Side-chain swaps in a minibinder against an ImmA/IrrE family metallo-endopeptidase

The starting design is a 64-residue minibinder that lays two helices against a largely helical surface of its target, an ImmA/IrrE family metallo-endopeptidase from Corynebacterium. All structures and binding effects described here are inferred by computation, and none has been measured.

Target sequence: MTNDDLHQLADQLGVTITTHDRGPKGWYHHHTRTISLRSDLRAANYRCTLAHELGHALAGDVPTGIAHFDQRAERAADMTAANMLISHAEYAAAEALYGAHPGAIARELGVTTHILAVWRDTYERQRT

Starting binder sequence: KSEAEKLIDLADEILKQANDPPSRAIVKQILDVAETIAKKEKDPENRERYLRRVAELRKRHAAQ

This is the structural model for those sequences.
């Protein structure tokens, strides 16, 4: 999904996107259906942070304050972001060009190495 | 590829990978949005194909 696709999904969910200057890269507040993104985010960090917060919006996540449940929600949001941003065809083309080099592949796909790692872990689990 | 098909593909991928409560909520919401978009599809063959895929994924989701 492109940045335009992500913004269209936010609109369809009734989610407002705003910005903040300091602190975490982003957050989602379900009570207000608001995503906030840190104003200094660049290309890949912007894309991955927005997709991650949309993962929370899709799940209707509210922080519980209980680490086990909040960590599970974070993993689900990361997995959703990875699937929004990386297709099997895009990964295969990048791997063919650069080999299994995470930094080069992440740069080619316009994602962070964290999101690429999440995607690769899921892809590896699907292989026999 | 249309927005409806992109969302249907996304729901299909998440269903393959996870069944925890957050992931199940995500799949439901994506399918609701995809269905709304698919019903507005002007090409009747694409509209029927998209709605059929949504129905199949809802059935698979419910079976888990």
């Amino acid at each position: 999904m492109t940045n335009d696709d992500l913004h269209q999904l936010a609109d369809q969910l009734g989610v407002t996107i705003t910005t903040h200057d300091r602190g975490p890269k982003g957050w989602y507040h379900h009570h207000t259906r608001t995503i906030s993104l840190r104003s200094d985010l660049r290309a890949a960090n912007y894309r991955c942070t927005l997709a991650h917060e949309l993962g929370h919006a899709l799940a209707g996540d509210v922080p519980t304050g209980i680490a086990h449940f909040d960590q599970r929600a974070e993993r689900a949001a990361d997995m959703t972001a990875a699937n929004m941003l990386i297709s099997h065809a895009e990964y295969a083309a990048a791997e063919a060009l650069y080999g299994a080099h995470p930094g080069a592949i992440a740069r080619e796909l316009g994602v962070t190495t964290h999101i690429l790692a999440v995607w690769r872990d899921t892809y590896e689990r699907q292989r026999t | 590829k249309s927005e409806a098909e992109k969302l249907i593909d996304l729901a299909d991928e998440i269903l393959k990978q996870a069944n925890d409560p957050p992931s199940r909520a995500i799949v439901k919401q994506i399918l609701d949005v995809a269905e709304t978009i698919a019903k507005k599809e002007k090409d009747p063959e694409n509209r029927e194909r998209y709605l059929r895929r949504v129905a199949e994924l809802r059935k698979r989701h419910a079976a888990q």

On the binder's first helix, Glu3 and Lys6 lie beside target Asp5, while Leu10 and Ile14 cover target Thr80, Asn83 and Met84. Binder Glu13 and Gln17 form hydrogen bonds with target Gln126 and Asn83, respectively. After a short loop, the second helix sets Ile26, Gln29 and Ile30 around target Leu58, and Val33 and Ile37 against target Gln12. Each mutant is built from, and compared with, the best binder so far, called the incumbent.

The first mutant changes serine 23 to asparagine, near the start of the second helix, where the serine grazes target Ala76 and Met79. The swap is predicted to be helpful, and the mutant becomes the incumbent. Asn23 has no steady partner. Elsewhere, binder Asp20 gains a salt bridge to target Arg72 and binder Val33 reaches target Leu13, while some packing on target Ala59, Met79 and Thr80 is lost. Any benefit therefore seems indirect.

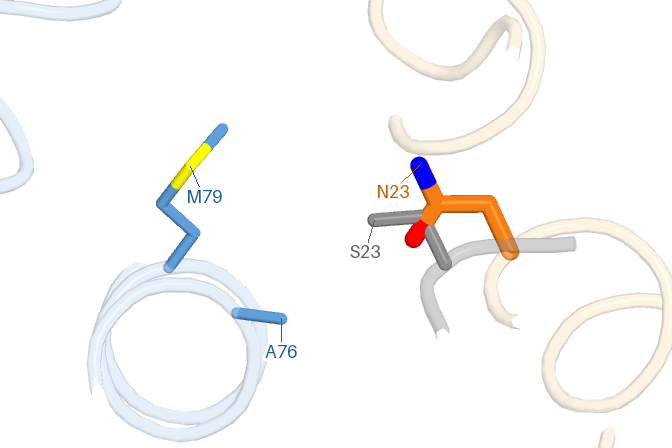
Serine 23 to asparagine, with the old side chain in gray, the new one in orange, and target Ala76 and Met79 in blue. In every panel, a dashed line is a polar contact in that particular model; the discussion ignores those that don't recur across predictions.

Farther along that helix, isoleucine 37 to leucine replaces a side chain that only brushes target Gln8. The change is predicted to be neutral, so the incumbent stays. Leu37 rests on target Gln12, and the salt bridge from binder Asp20 disappears. The two isomers probably offer much the same nonpolar surface.

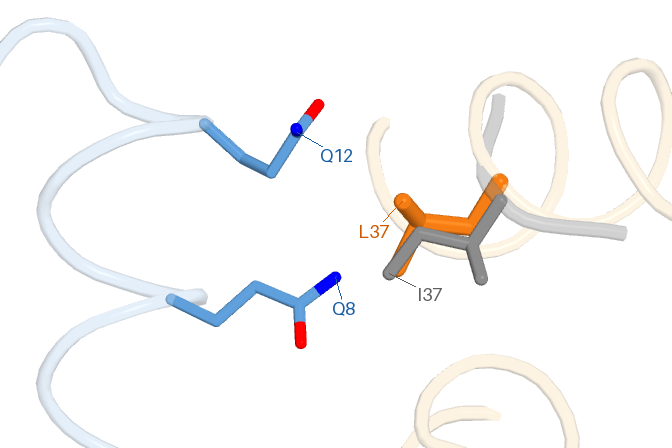
Isoleucine 37 to leucine, beside target Gln8 and Gln12.

Valine 33 to leucine enlarges a residue nestled against target Leu9, Gln12 and Leu13. This mutant is predicted to bind much more weakly and is set aside. Leu33 keeps only target Gln12, and contacts shift on the first helix too, where binder Leu7 loses target Met1. A larger side chain that touches less suggests a poor fit in a space suited to compact valine.

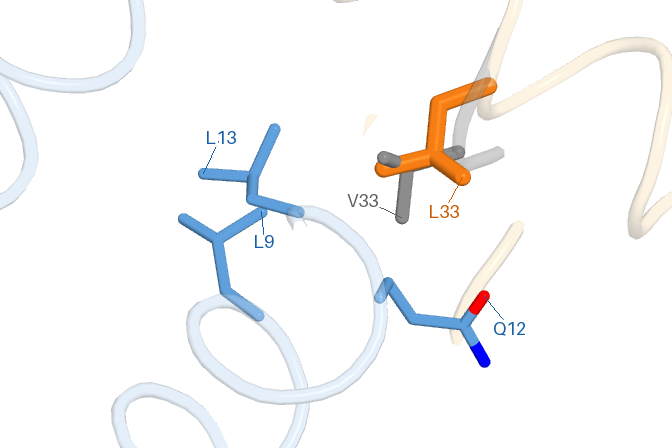
Valine 33 to leucine, with target Leu9, Gln12 and Leu13.

On the first helix, leucine 7 to arginine alters a residue that lies against target Met1 and Leu9. The predicted effect is strongly negative, and Leu7 is retained. No reliable bound arrangement emerges, so there are no new contacts to inspect. A plausible cause is the cost of pulling a charged group out of water and placing it between nonpolar side chains.

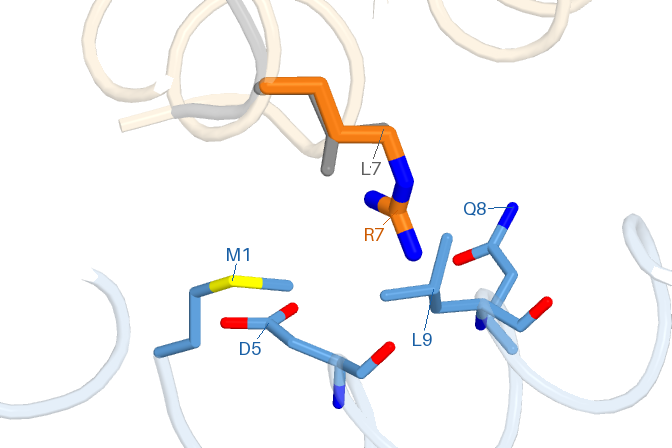
Leucine 7 to arginine, superimposed on the earlier design's pose, with target Met1, Asp5, Gln8 and Leu9.

The next mutant combines lysine 6 to tyrosine with glutamine 29 to tyrosine. The lysine makes a salt bridge with target Asp5, and the glutamine lightly touches target Leu13 and Leu58. Together the swaps are computed to be highly unfavorable, and neither is kept. The binder again cannot be placed with confidence. Tyrosine cannot supply lysine's charge, and a ring may be too bulky at position 29, but the two effects cannot be separated.

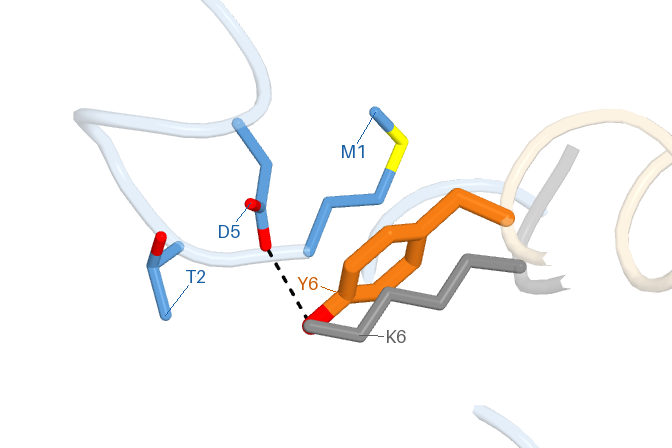
Lysine 6 to tyrosine, with target Met1, Thr2 and Asp5.

Glutamate 3 to leucine changes a residue near the binder's amino terminus that contacts target Asp5 and Gln8. The swap is predicted to be beneficial, and this mutant, which also carries Asn23, takes over as incumbent. Leu3 keeps both neighbors and adds target Met1, although binder Asp20 loses its salt bridge and binder Val33 some of its packing. The likely gain comes from removing a negative charge beside the aspartate while offering nonpolar surface to the methionine.

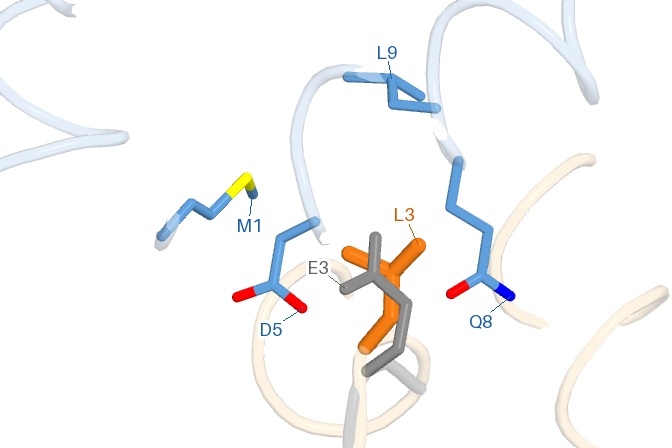
Glutamate 3 to leucine, among target Met1, Asp5, Gln8 and Leu9.

Lysine 6 to methionine is then paired with isoleucine 37 to methionine. In the incumbent, the lysine touches target Met1 and forms its ion pair with Asp5, while the isoleucine meets target Gln12. The pair is predicted to be harmless but is not adopted. Both methionines keep those neighbors, without the salt bridge. That bridge thus appears dispensable, at least in this combination.

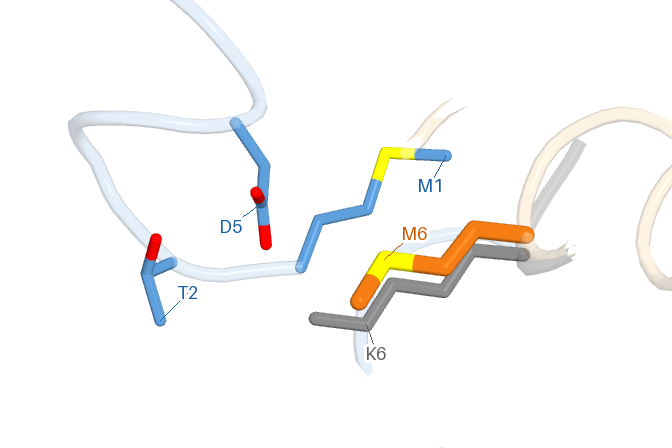
Lysine 6 to methionine, with target Met1, Thr2 and Asp5.

Glutamine 29 to phenylalanine puts an aromatic ring where the glutamine now leans on target Leu13 and Leu58. Weaker binding is predicted, and the glutamine stays. Phe29 makes only glancing contact with target Leu58. Although leucines usually welcome a hydrophobic partner, the rigid ring probably cannot follow this surface as the flexible glutamine does.

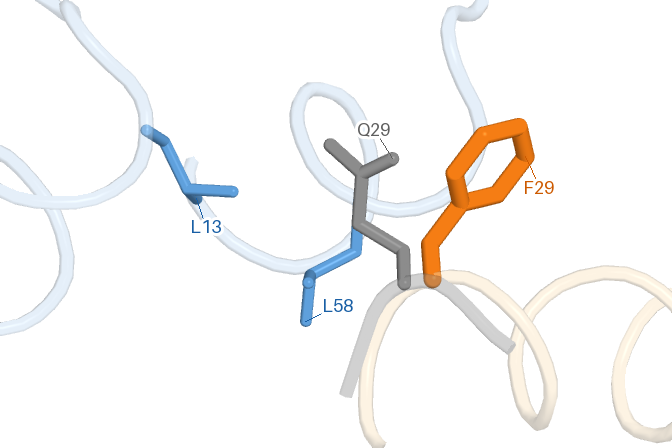
Glutamine 29 to phenylalanine, beside target Leu13 and Leu58.

Back on the first helix, isoleucine 14 to lysine replaces a residue in marginal contact with target Asn83. The computed effect is neutral, leaving the incumbent in place. Lys14 donates a hydrogen bond to target Thr80. The position may be open enough to water to accept a charge, in which case the new bond would largely replace one made to solvent.

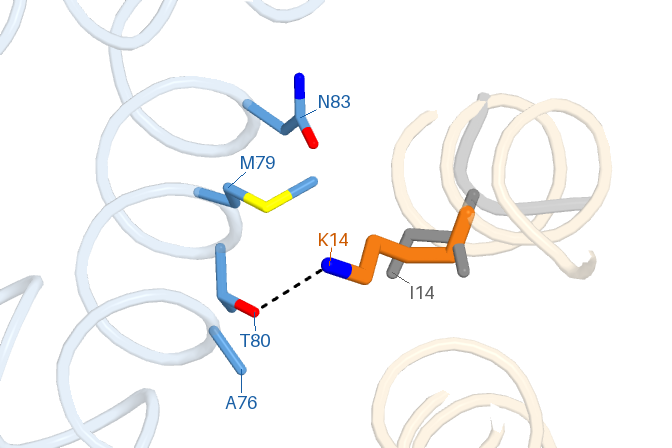
Isoleucine 14 to lysine, with target Ala76, Met79, Thr80 and Asn83.

Asparagine 23 to aspartate adds a negative charge at a position with no lasting target contact. It is predicted to be neither helpful nor harmful, and is not carried forward. Asp23 also finds no partner, which may explain the indifference. The salt bridge between binder Asp20 and target Arg72 returns without evident benefit, a reason to doubt that it explains the first mutant's gain.

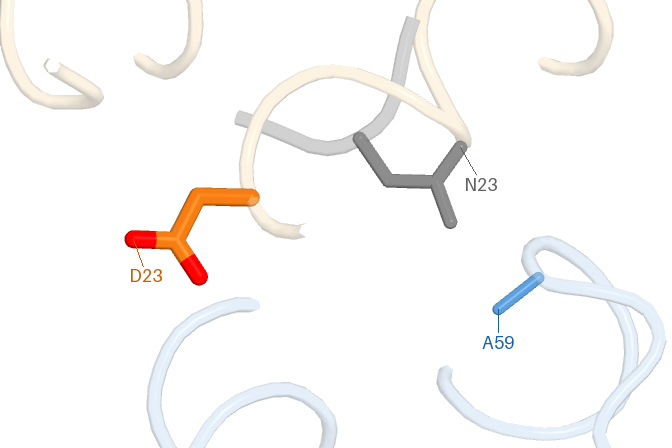
Asparagine 23 to aspartate, shown with target Ala59.

Another mutant joins leucine 3 to histidine with isoleucine 26 to tyrosine. The leucine contacts target Met1, Asp5 and Gln8, and the isoleucine sits against target Leu58 and Thr80. The combination is predicted to be severely deleterious and is dropped. His3 loses target Met1, whereas Tyr26 keeps the old partners and adds target Ala59 and Ala76. Lost nonpolar packing at position 3, crowding or a buried hydroxyl at position 26, or a mixture could be responsible.

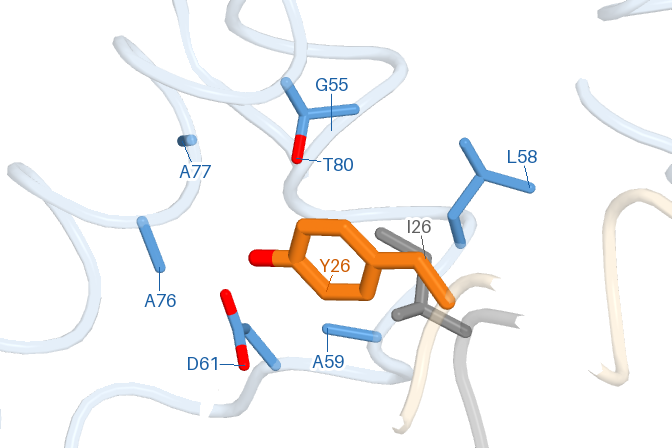
Isoleucine 26 to tyrosine, with target residues including Leu58, Ala59, Ala76 and Thr80.

In the loop between the helices, aspartate 20 to methionine changes a residue that just skims target Met79. Predicted binding is essentially unchanged, and so the incumbent stands. Met20 lies against target Met79 and Arg125. The added packing may be offset by the cost of ordering a flexible side chain at the rim of the interface.

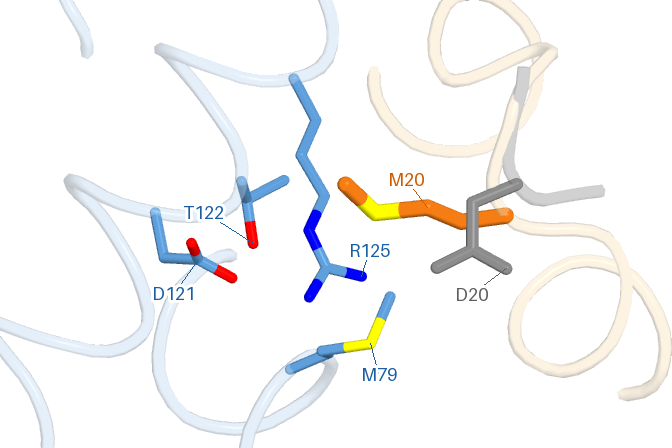
Aspartate 20 to methionine, with target Met79, Asp121, Thr122 and Arg125.

Glutamine 17 to leucine removes an amide side chain that hydrogen-bonds to target Asn83 and rests on target Thr122 and Gln126. This swap is predicted to be neutral and is not kept. Leu17 contacts target Met79 and Thr122, so nonpolar packing may compensate for the missing bond.

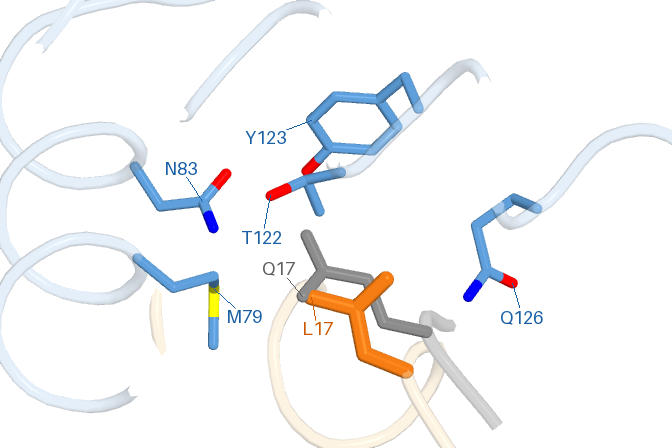
Glutamine 17 to leucine, with target Met79, Asn83, Thr122, Tyr123 and Gln126.

At the same site, glutamine 17 to threonine shortens the side chain that reaches target Asn83, Thr122 and Gln126. The predicted effect is negligible, and Gln17 remains. Thr17 touches target Tyr123 instead. Since quite different residues fare alike here, the glutamine's hydrogen bond probably contributes little on balance.

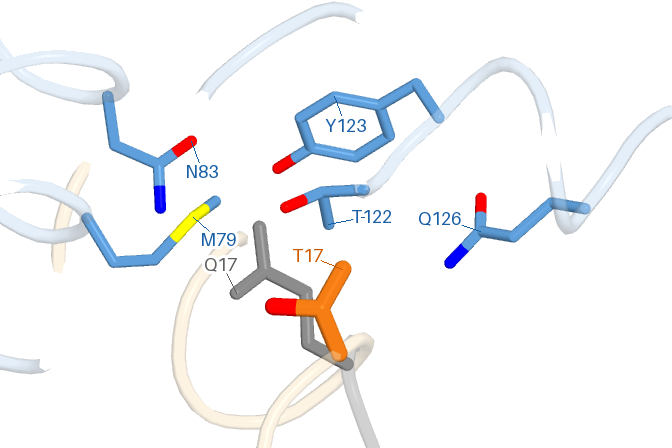
Glutamine 17 to threonine, with target Met79, Asn83, Thr122, Tyr123 and Gln126.

Leucine 7 to methionine revisits the residue facing target Met1 and Leu9. The swap is predicted to be harmless, though it does not displace the incumbent. Met7 preserves both contacts. Taken with the arginine mutant, this suggests that nonpolar character matters more here than exact shape.

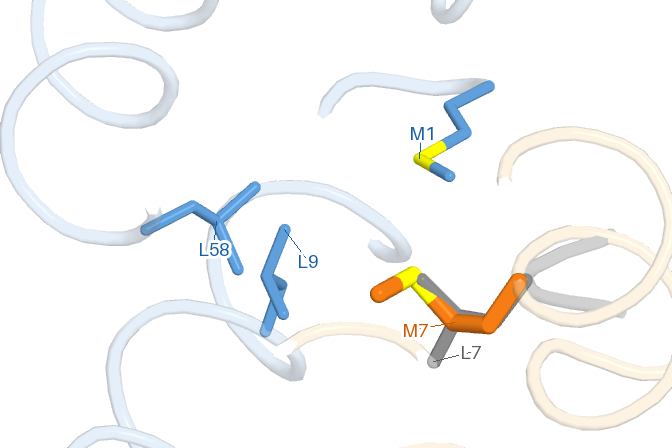
Leucine 7 to methionine, with target Met1, Leu9 and Leu58.

Asparagine 23 to serine, which restores the starting residue, is next combined with isoleucine 37 to leucine. The asparagine has no stable contact, and the isoleucine lies on target Gln12. The mutant is predicted to bind more tightly and becomes the incumbent. Ser23 grazes target Ala76 and Met79, and Leu37 keeps target Gln12. Binder Ile14, Ala18 and Pro22 gain packing on target Thr80, Met79 and Arg72, respectively, which suggests closer seating around the loop.

Neither swap can take the credit alone. Earlier, with glutamate still at position 3, Leu37 is predicted to be neutral and asparagine is favored over serine. The effect of a swap may depend on the surrounding sequence, and the contacts do not fully explain this reversal.

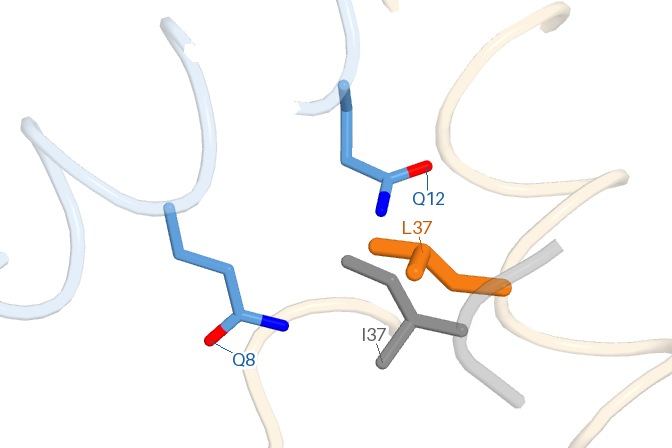
Isoleucine 37 to leucine in the double mutant, beside target Gln8 and Gln12.

Valine 33 to phenylalanine introduces a ring where the valine now contacts target Gln12. The change is computed to be unfavorable, so the valine is retained. Phe33 reaches target Leu9 as well as Gln12, but binder Leu7, Gln29 and Leu37 lose their respective contacts with target Leu9, Leu13 and Gln12. As with leucine at this position, extra bulk appears to disturb the surrounding fit.

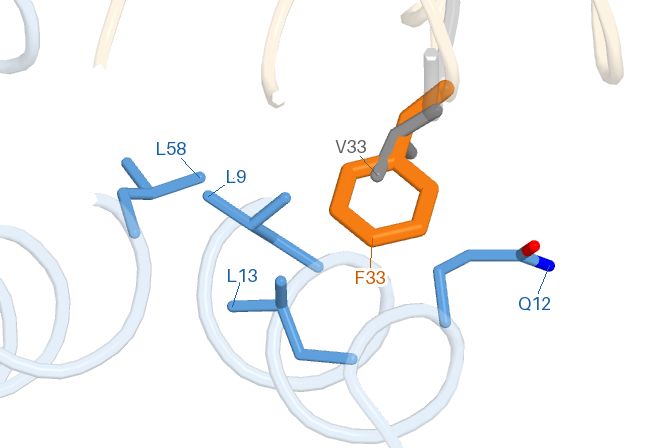
Valine 33 to phenylalanine, with target Leu9, Gln12, Leu13 and Leu58.

Leucine 10 to isoleucine moves the branch point of a side chain that covers target Asn83 and Met84. The mutant is predicted to bind about as well as the incumbent, which keeps its place. Ile10 holds both partners and adds target Met1, while binder Lys6 loses its packing against target Asp5. The site seems to accept either nonpolar shape.

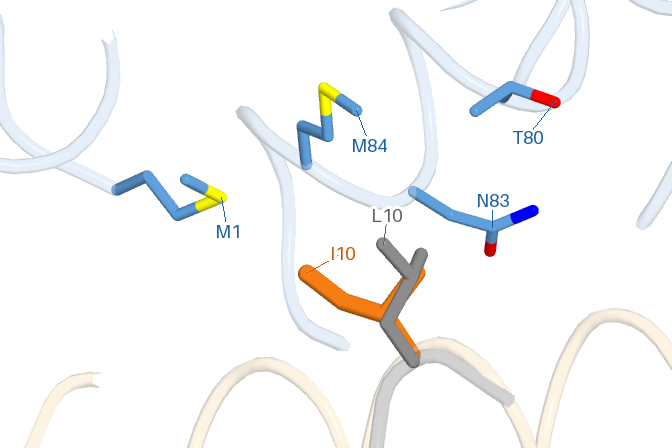
Leucine 10 to isoleucine, with target Met1, Thr80, Asn83 and Met84.

The best design overall carries glutamate 3 to leucine and isoleucine 37 to leucine, with position 23 back at serine. It is predicted to bind far more tightly than the starting design, and its interface is modelled with confidence.

Final binder sequence: KSLAEKLIDLADEILKQANDPPSRAIVKQILDVAETLAKKEKDPENRERYLRRVAELRKRHAAQ

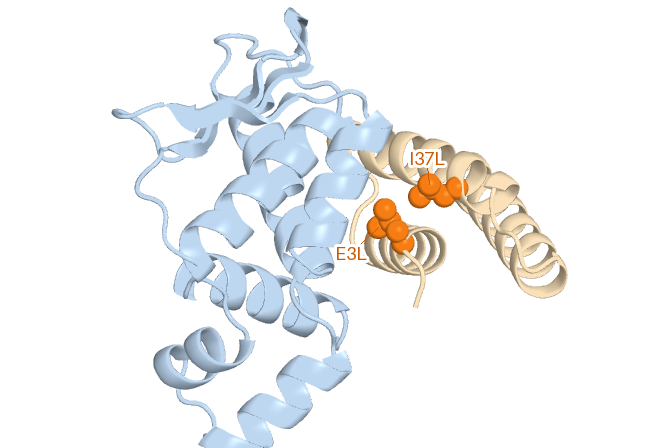
The whole final complex, with the target in pale blue, the binder in pale orange, and the side chains that differ from the start as orange spheres.

Against this target, the predictions favor a first helix that presents medium-sized nonpolar side chains at positions 3, 7 and 10, facing the target's amino-terminal stretch and its Asn83 and Met84. Leucine is preferred to glutamate at position 3, beside target Asp5. Leucine or methionine serves at position 7, and leucine or isoleucine at position 10. Binder Lys6, Glu13 and Gln17 add polar contacts, although those of Lys6 and Gln17 appear replaceable and Glu13 is untested. Positions 14 and 20 tolerate the alternatives tried, and position 23 shows no consistent preference.

On the second helix, the predictions favor Ile26, a flexible Gln29 and the untested Ile30 around target Leu58, followed by a compact valine at position 33 and an aliphatic residue such as leucine at position 37 against target Gln12. They argue against arginine at position 7, phenylalanine at position 29 and larger side chains at position 33. Tyrosines at positions 6 and 29, and histidine 3 with tyrosine 26, are disfavored as pairs. Overall, the modelled surface prefers side chains of modest size that fit without displacing their neighbors.